# Fitting a two-helix minibinder to a Thalassospira mobilisation domain

A lone tyrosine stands out at this binding site, near one end of a helical surface rich in isoleucine, leucine and valine and bordered by arginines. The target is a bacterial mobilisation domain-containing protein from Thalassospira.

Target: MKNKTIRFRITSEQYAQILKSASNSSKNLSEWIRESLKISSDRNLVERRLQYVSEVQNLSRQISLIGNNINQVARLANAKREFQQIEEFSSVLDSIREKVRELR

Starting binder: SDEEQAEALLRYFKFAYKWFMELIEELEEIVEEKEEEAEDDDDEDIEEEIRALKPFIRLIRYHARAAKRYAEEIEEDND

Modelled complex:
């Protein structure tokens, strides 16, 4: 249901340009404006989706680095050498957990 | 001592396993919520998010299993 109205002023040049664009599309002005707003909104959703996938890939790289470190600890322990305690990674682990919460 | 080092390693690997499993649990809840939303709306954006999350969960589980194996090896050696 269309029950909200917005109002704003534009120049005569802007008005003529929008009227021409709507006419070329065989649409009245209201239809053209509504469609243009939907396209802009859909573009923002696509950009957000690309950022989402990129963040998951970043987290995957960080998990792999932590996993490789765990494997290194196992190798160094077998050679009875000193190793870095997992508590020393606390801030990285907390950062990963927080970013995962943001994926919701 | 060798016994103290074994105990420290066991704590290290058990902590890592627990941390990975907690992360997996949170991610699985996220996927379930998104799967319910996608069923209602047939939303391609949500489905792509789900497709990205599932390999991530598998990666974490792979490392969780490795940490668990390392902990089990220490427990076997100390029997």
């Amino acid at each position: 249901m269309k029950n909200k109205t917005i109002r704003f002023r534009i120049t005569s040049e802007q008005y003529a340009q929008i009227l021409k664009s709507a006419s070329n599309s065989s649409k009245n002005l209201s239809e053209w404006i509504r469609e243009s707003l939907k396209i802009s909104s859909d573009r923002n959703l696509v950009e957000r989706r690309l950022q989402y996938v990129s963040e998951v890939q970043n987290l995957s790289r960080q998990i792999s680095l932590i996993g490789n470190n765990i494997n290194q600890v196992a190798r160094l322990a077998n050679a009875k050498r000193e190793f870095q305690q997992i508590e020393e990674f606390s801030s990285v682990l907390d950062s990963i957990r927080e970013k995962v919460r943001e994926l919701r | 001592s060798d016994e103290e080092q074994a105990e420290a390693l066991l704590r290290y690997f058990k902590f890592a396993y627990k941390w990975f499993m907690e992360l997996i649990e949170e991610l699985e809840e996220i996927v379930e919520e998104k799967e319910e939303e996608a069923e209602d709306d047939d939303d391609e954006d949500i489905e792509e998010e789900i497709r990205a999350l599932k390999p991530f969960i598998r990666l974490i589980r792979y490392h969780a299993r490795a940490a668990k194996r390392y902990a089990e090896e220490i427990e076997e050696d100390n029997d």

Every structure and binding effect described here is calculated, not measured. Each mutant is compared with the baseline, the best design so far. Residues belong to the binder unless marked as the target's.

## The hydrophobic middle and its edges

What do Y12D, L27E and F56Y do together?

Prediction: binding is far weaker, and no reliable pose emerges. In the baseline, Y12 lies against target I70, V73 and I86, L27 meets target V100, and F56 rests on a patch around target L59 and I63. Each substitution adds polarity at a greasy contact, a plausible shared cost.

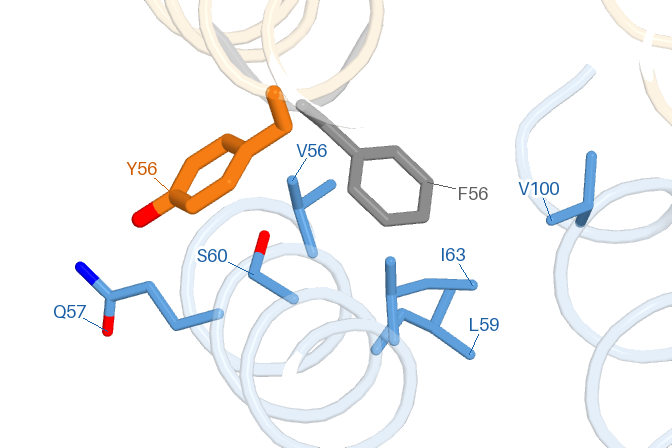
F56Y overlaid on the baseline pose near target V56, L59, I63 and V100, with the old side chain gray, the new one orange and target residues blue. Here and below, any dashes link polar atoms that lie close in one sampled model; the discussion ignores those that don't recur across predictions.

How do F20L, L23E and Y70F fare?

Prediction: the calculation disfavors them. The smaller L20 only grazes target I63 and I70, where phenylalanine packs well. E23 forms a salt bridge with target R97 but gives up target V100. F70 keeps its packing but lacks the hydroxyl that bonds to target N71.

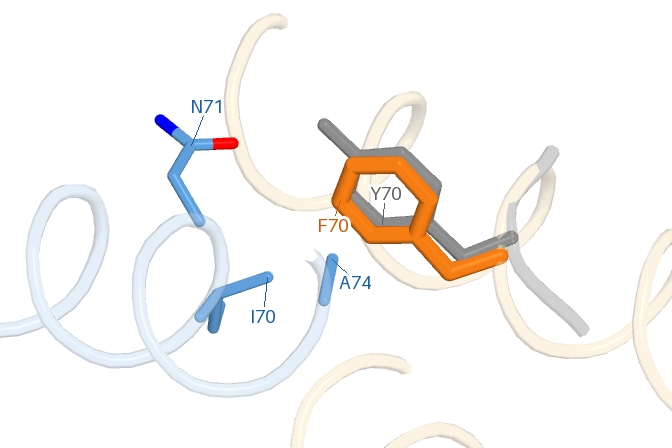
Y70F beside target I70, N71 and A74.

What about E29Q, E33N and L53Y?

Prediction: this mutant comes out behind. Neither neutral amide holds on to target R104, so the E33 salt bridge goes, although E26 picks up that arginine. Y53 leaves target Y52 for target V56 and L103.

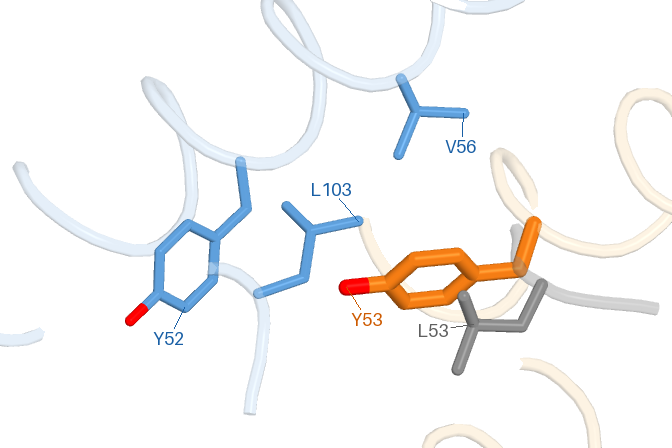
L53Y among target Y52, V56 and L103.

## Around target R49 and V56

What follows from D45A, A66N and A67S?

Prediction: binding is stronger, and all three substitutions enter the baseline. A45 still packs against target R49 but loses the salt bridge, while N66 and S67 only brush target N71 and I70, respectively. Elsewhere, E29 gains a salt bridge to target R104. These contacts do not clearly explain the gain.

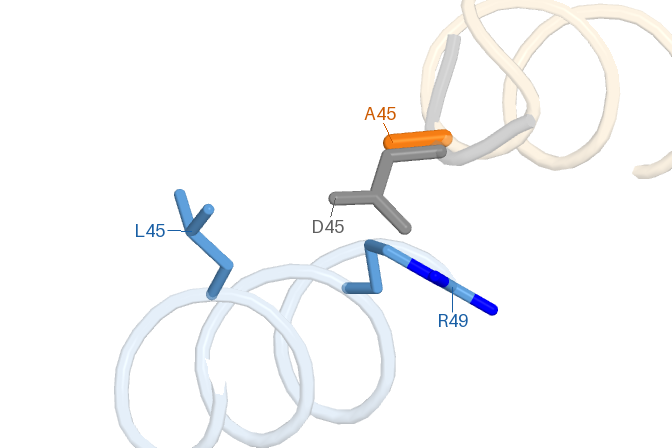
D45A near target L45 and R49.

Where do Q5A, E48R and F56Y leave the design?

Prediction: far behind. A5 loses touch with target E82, and R48 replaces a salt bridge to target R49 with a potentially repulsive charge. Y56 keeps the neighbors of phenylalanine, though its hydroxyl may be costly to bury.

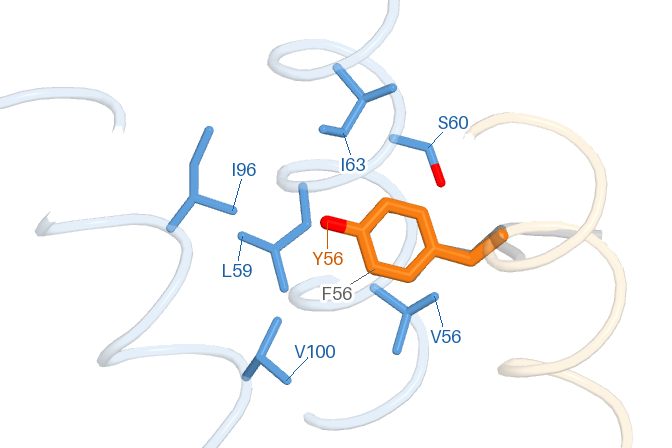
F56Y beside target V56, L59, S60 and I63.

And if F56Y comes with L27I and E33W?

Prediction: binding is again much weaker. I27 scarcely reaches target V100, W33 leans on target R104 without a salt bridge, and Y56 loses target L59 and I63. F56Y recurs in heavily disfavored mutants, which casts suspicion on it, but it is never tested alone.

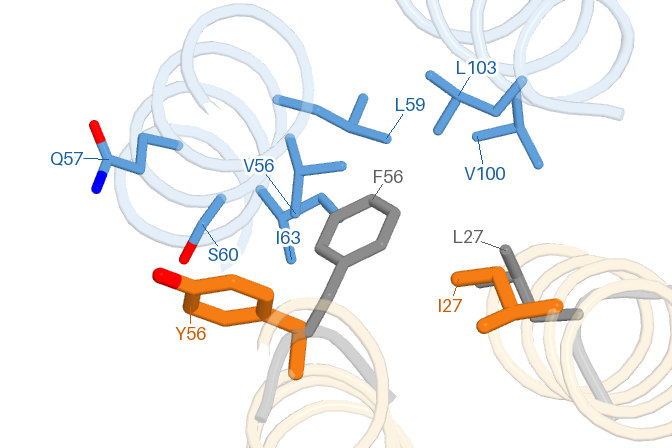
F56Y and L27I near target V56, S60, I63 and V100.

## Helix 1 and the facing side of helix 2

How does the design respond to E26Y, I60W and N66V?

Prediction: the calculation strongly disfavors the mutant, which adopts a different pose. Position 26 moves from target V100 to target loop residues R81 and F83, position 60 from target I63 to I66, and position 66 from near target N71 to E55. The larger rings may not fit the original arrangement.

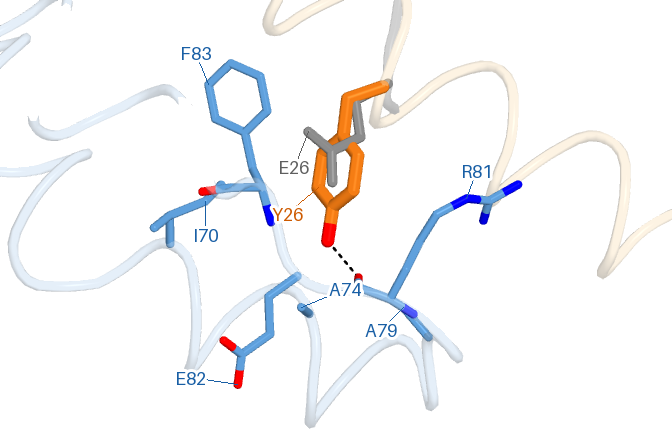
E26Y near target R81 and F83, with the old binder overlaid on the new pose.

What happens with A8F, Y12L and L53Q?

Prediction: binding drops sharply, with no dependable pose. A8 sits just by target I86, where phenylalanine might crowd. Y12L removes a ring from target I70, V73 and I86, and L53Q puts a polar group against target Y52. Any of these could contribute.

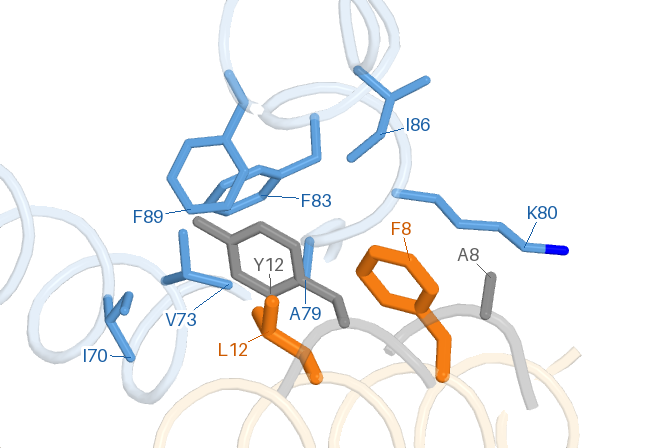
Y12L and A8F near target I70, V73, F83 and I86.

How do A8V, W19Y and I60K compare?

Prediction: they finish well behind. V8, like alanine, hardly meets target I86. W19 spans target I63, L93 and I96, whereas Y19 retains only target L93. K60 still contacts target I63 but probably brings an unwelcome charge to that nonpolar surface.

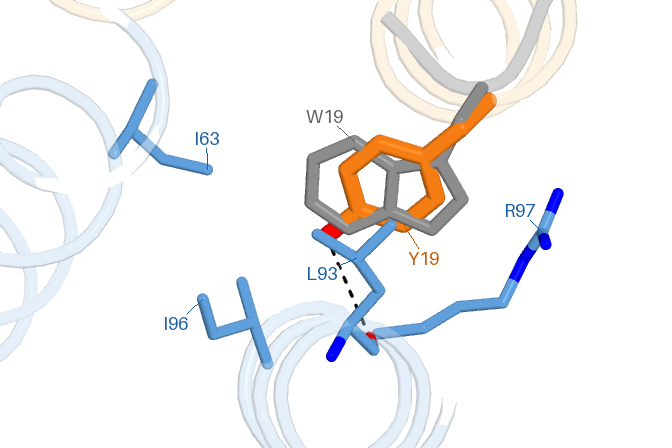
W19Y beside target I63, L93 and I96.

What is the effect of A16L, W19Q and L59V?

Prediction: the calculation favors this mutant, and it becomes the baseline. L16 offers target I70 a larger hydrophobic side chain, while V59 draws back from target S60 and I63. Like Y19, Q19 keeps only target L93 for packing, but it adds a hydrogen bond to target R97. L23 shifts from target V100 to I96, and E26 pairs with target R101. Leucine and the new polar contacts may compensate for the missing tryptophan, though no substitution can be credited separately.

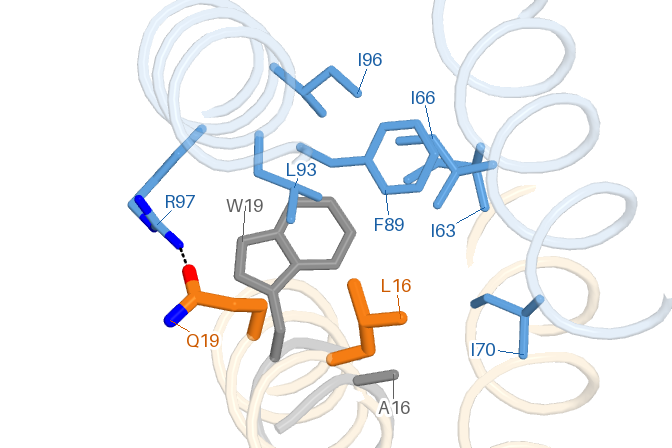
W19Q and A16L among target I70, L93, I96 and R97.

## Around target I63 and the ends of the site

What do Q5K, I46L and H63Y bring?

Prediction: binding is essentially unchanged, so the baseline stays. K5 loses a faint contact with the target loop, and position 46 stays clear of the target. Y63 keeps target I63 and G67, adding packing on target S64 and a hydrogen bond to target N68. Extra contacts need not improve predicted binding.

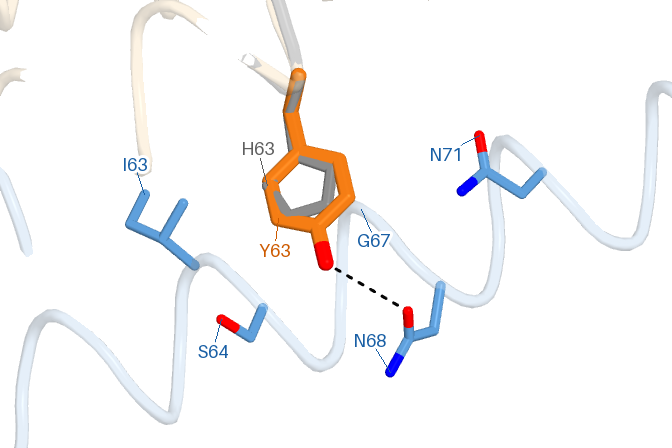
H63Y beside target I63, S64, G67 and N68.

How does the combination L9I, K34Q and E49V do?

Prediction: it falls far behind and finds no convincing pose. In the baseline, L9 packs against target F83, E49 against target Y52, and K34 is marginal. Isoleucine and valine branch close to the backbone and suit helices less well, but the contacts leave so large a loss unexplained.

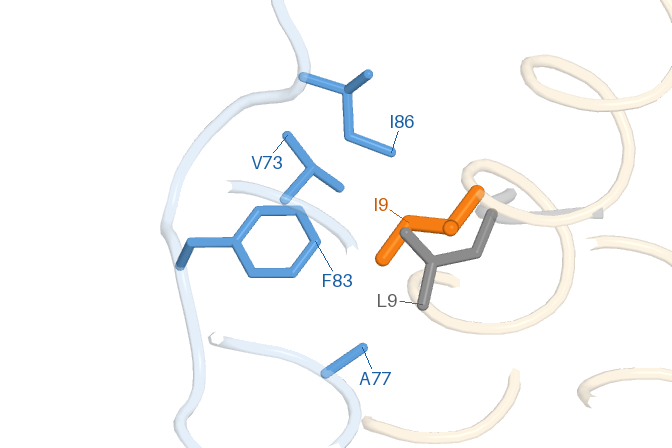
L9I overlaid on the baseline pose near target F83 and I86.

What comes of Q19E, F56I and H63L?

Prediction: binding is much weaker. E19 turns the hydrogen bond with target R97 into a salt bridge but sits near the like charge of target D94. I56 cannot match phenylalanine's reach to target I63 and V100. L63 and the unchanged F20 also lose target I63, suggesting that this central residue is poorly covered.

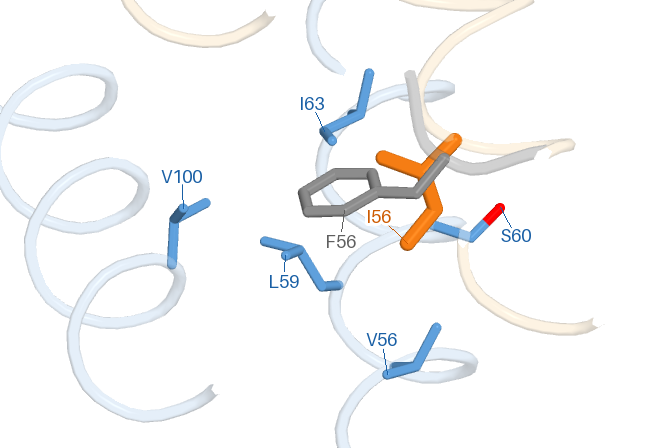
F56I among target V56, L59, I63 and V100.

What about I30G, L53A and N66F?

Prediction: the mutant is heavily disfavored, and its pose is uncertain. Glycine removes the side chain lying on target V100 and R104 and may loosen helix 1. Alanine offers target Y52 less surface than leucine, while F66 adds bulk where asparagine just skims target N71.

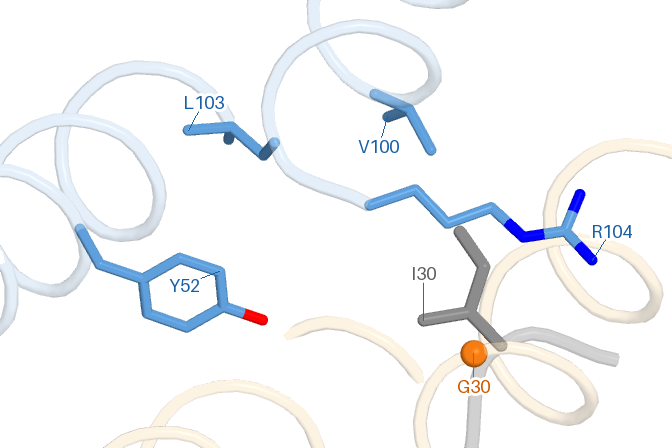
I30G near target V100, L103 and R104.

Where do F13Y, A45L and L53M land?

Prediction: a long way behind. Y13 keeps target I70 and A74 but loses target V73, and neighboring Y12 loses its hydrogen bond to target N69. L45 adds target V46 to its contact with target R49. M53 moves from target Y52 to V56, echoing Y53, so leucine may fit here particularly well.

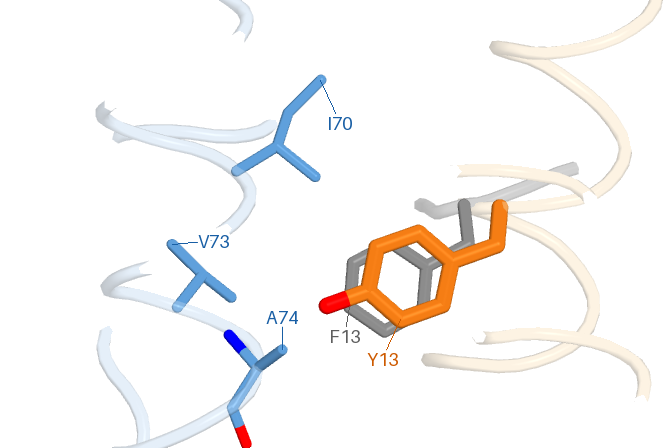
F13Y beside target I70, V73 and A74.

How do L23F, E29D and I30T perform?

Prediction: binding weakens greatly, leaving no trustworthy pose. Phenylalanine could crowd the spot L23 fills beside target I96 and R97. Aspartate may be too short to keep the salt bridge to target R104, and threonine offers target V100 less hydrophobic surface than isoleucine.

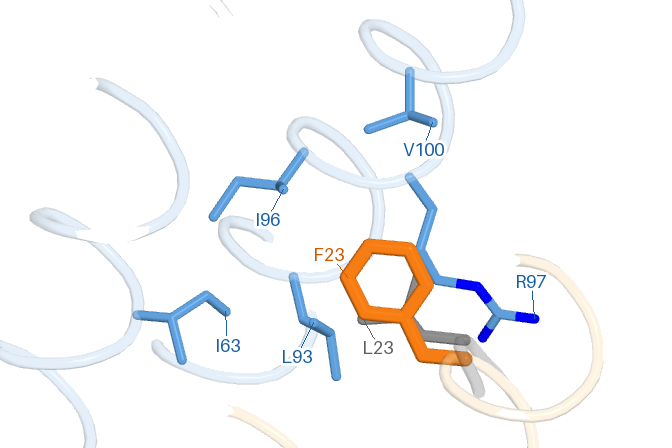
L23F near target I96, R97 and V100.

## The whole interface

The best design carries A16L, W19Q, D45A, L59V, A66N and A67S. Its modelled interface is confident, and its predicted binding is stronger than that of the starting binder.

Final binder: SDEEQAEALLRYFKFLYKQFMELIEELEEIVEEKEEEAEDDDDEAIEEEIRALKPFIRVIRYHARNSKRYAEEIEEDND

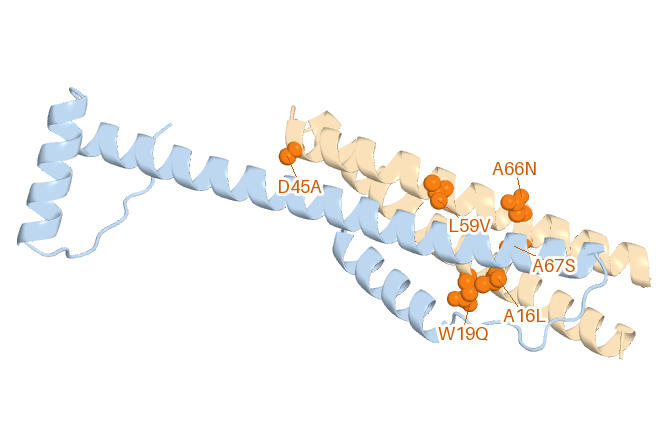
The final complex, with the target pale blue, the binder pale orange and side chains that differ from the start as orange spheres.

Because substitutions come in groups, preferences at single positions are inferences. The predictions favor a continuous hydrophobic face: F56, F20 and I60 around target I63; F13 and L16 on target I70; L23, L27 and I30 along target I96 and V100; L9 on target F83; and L53 on target Y52.

At the edges, they favor side chains that both pack and hydrogen bond: Y12 to target N69, Y70 to target N71 and neutral Q19 to target R97. Glutamates at 22, 26, 29 and 33 complement target R97, R101 and R104, whereas the salt bridge from position 45 appears dispensable.

The calculations argue against adding hydroxyls or charges to the hydrophobic face, replacing F56 or L53, shrinking I30, putting bulky rings at 23 or 60, and bringing like charges near target R49 or D94.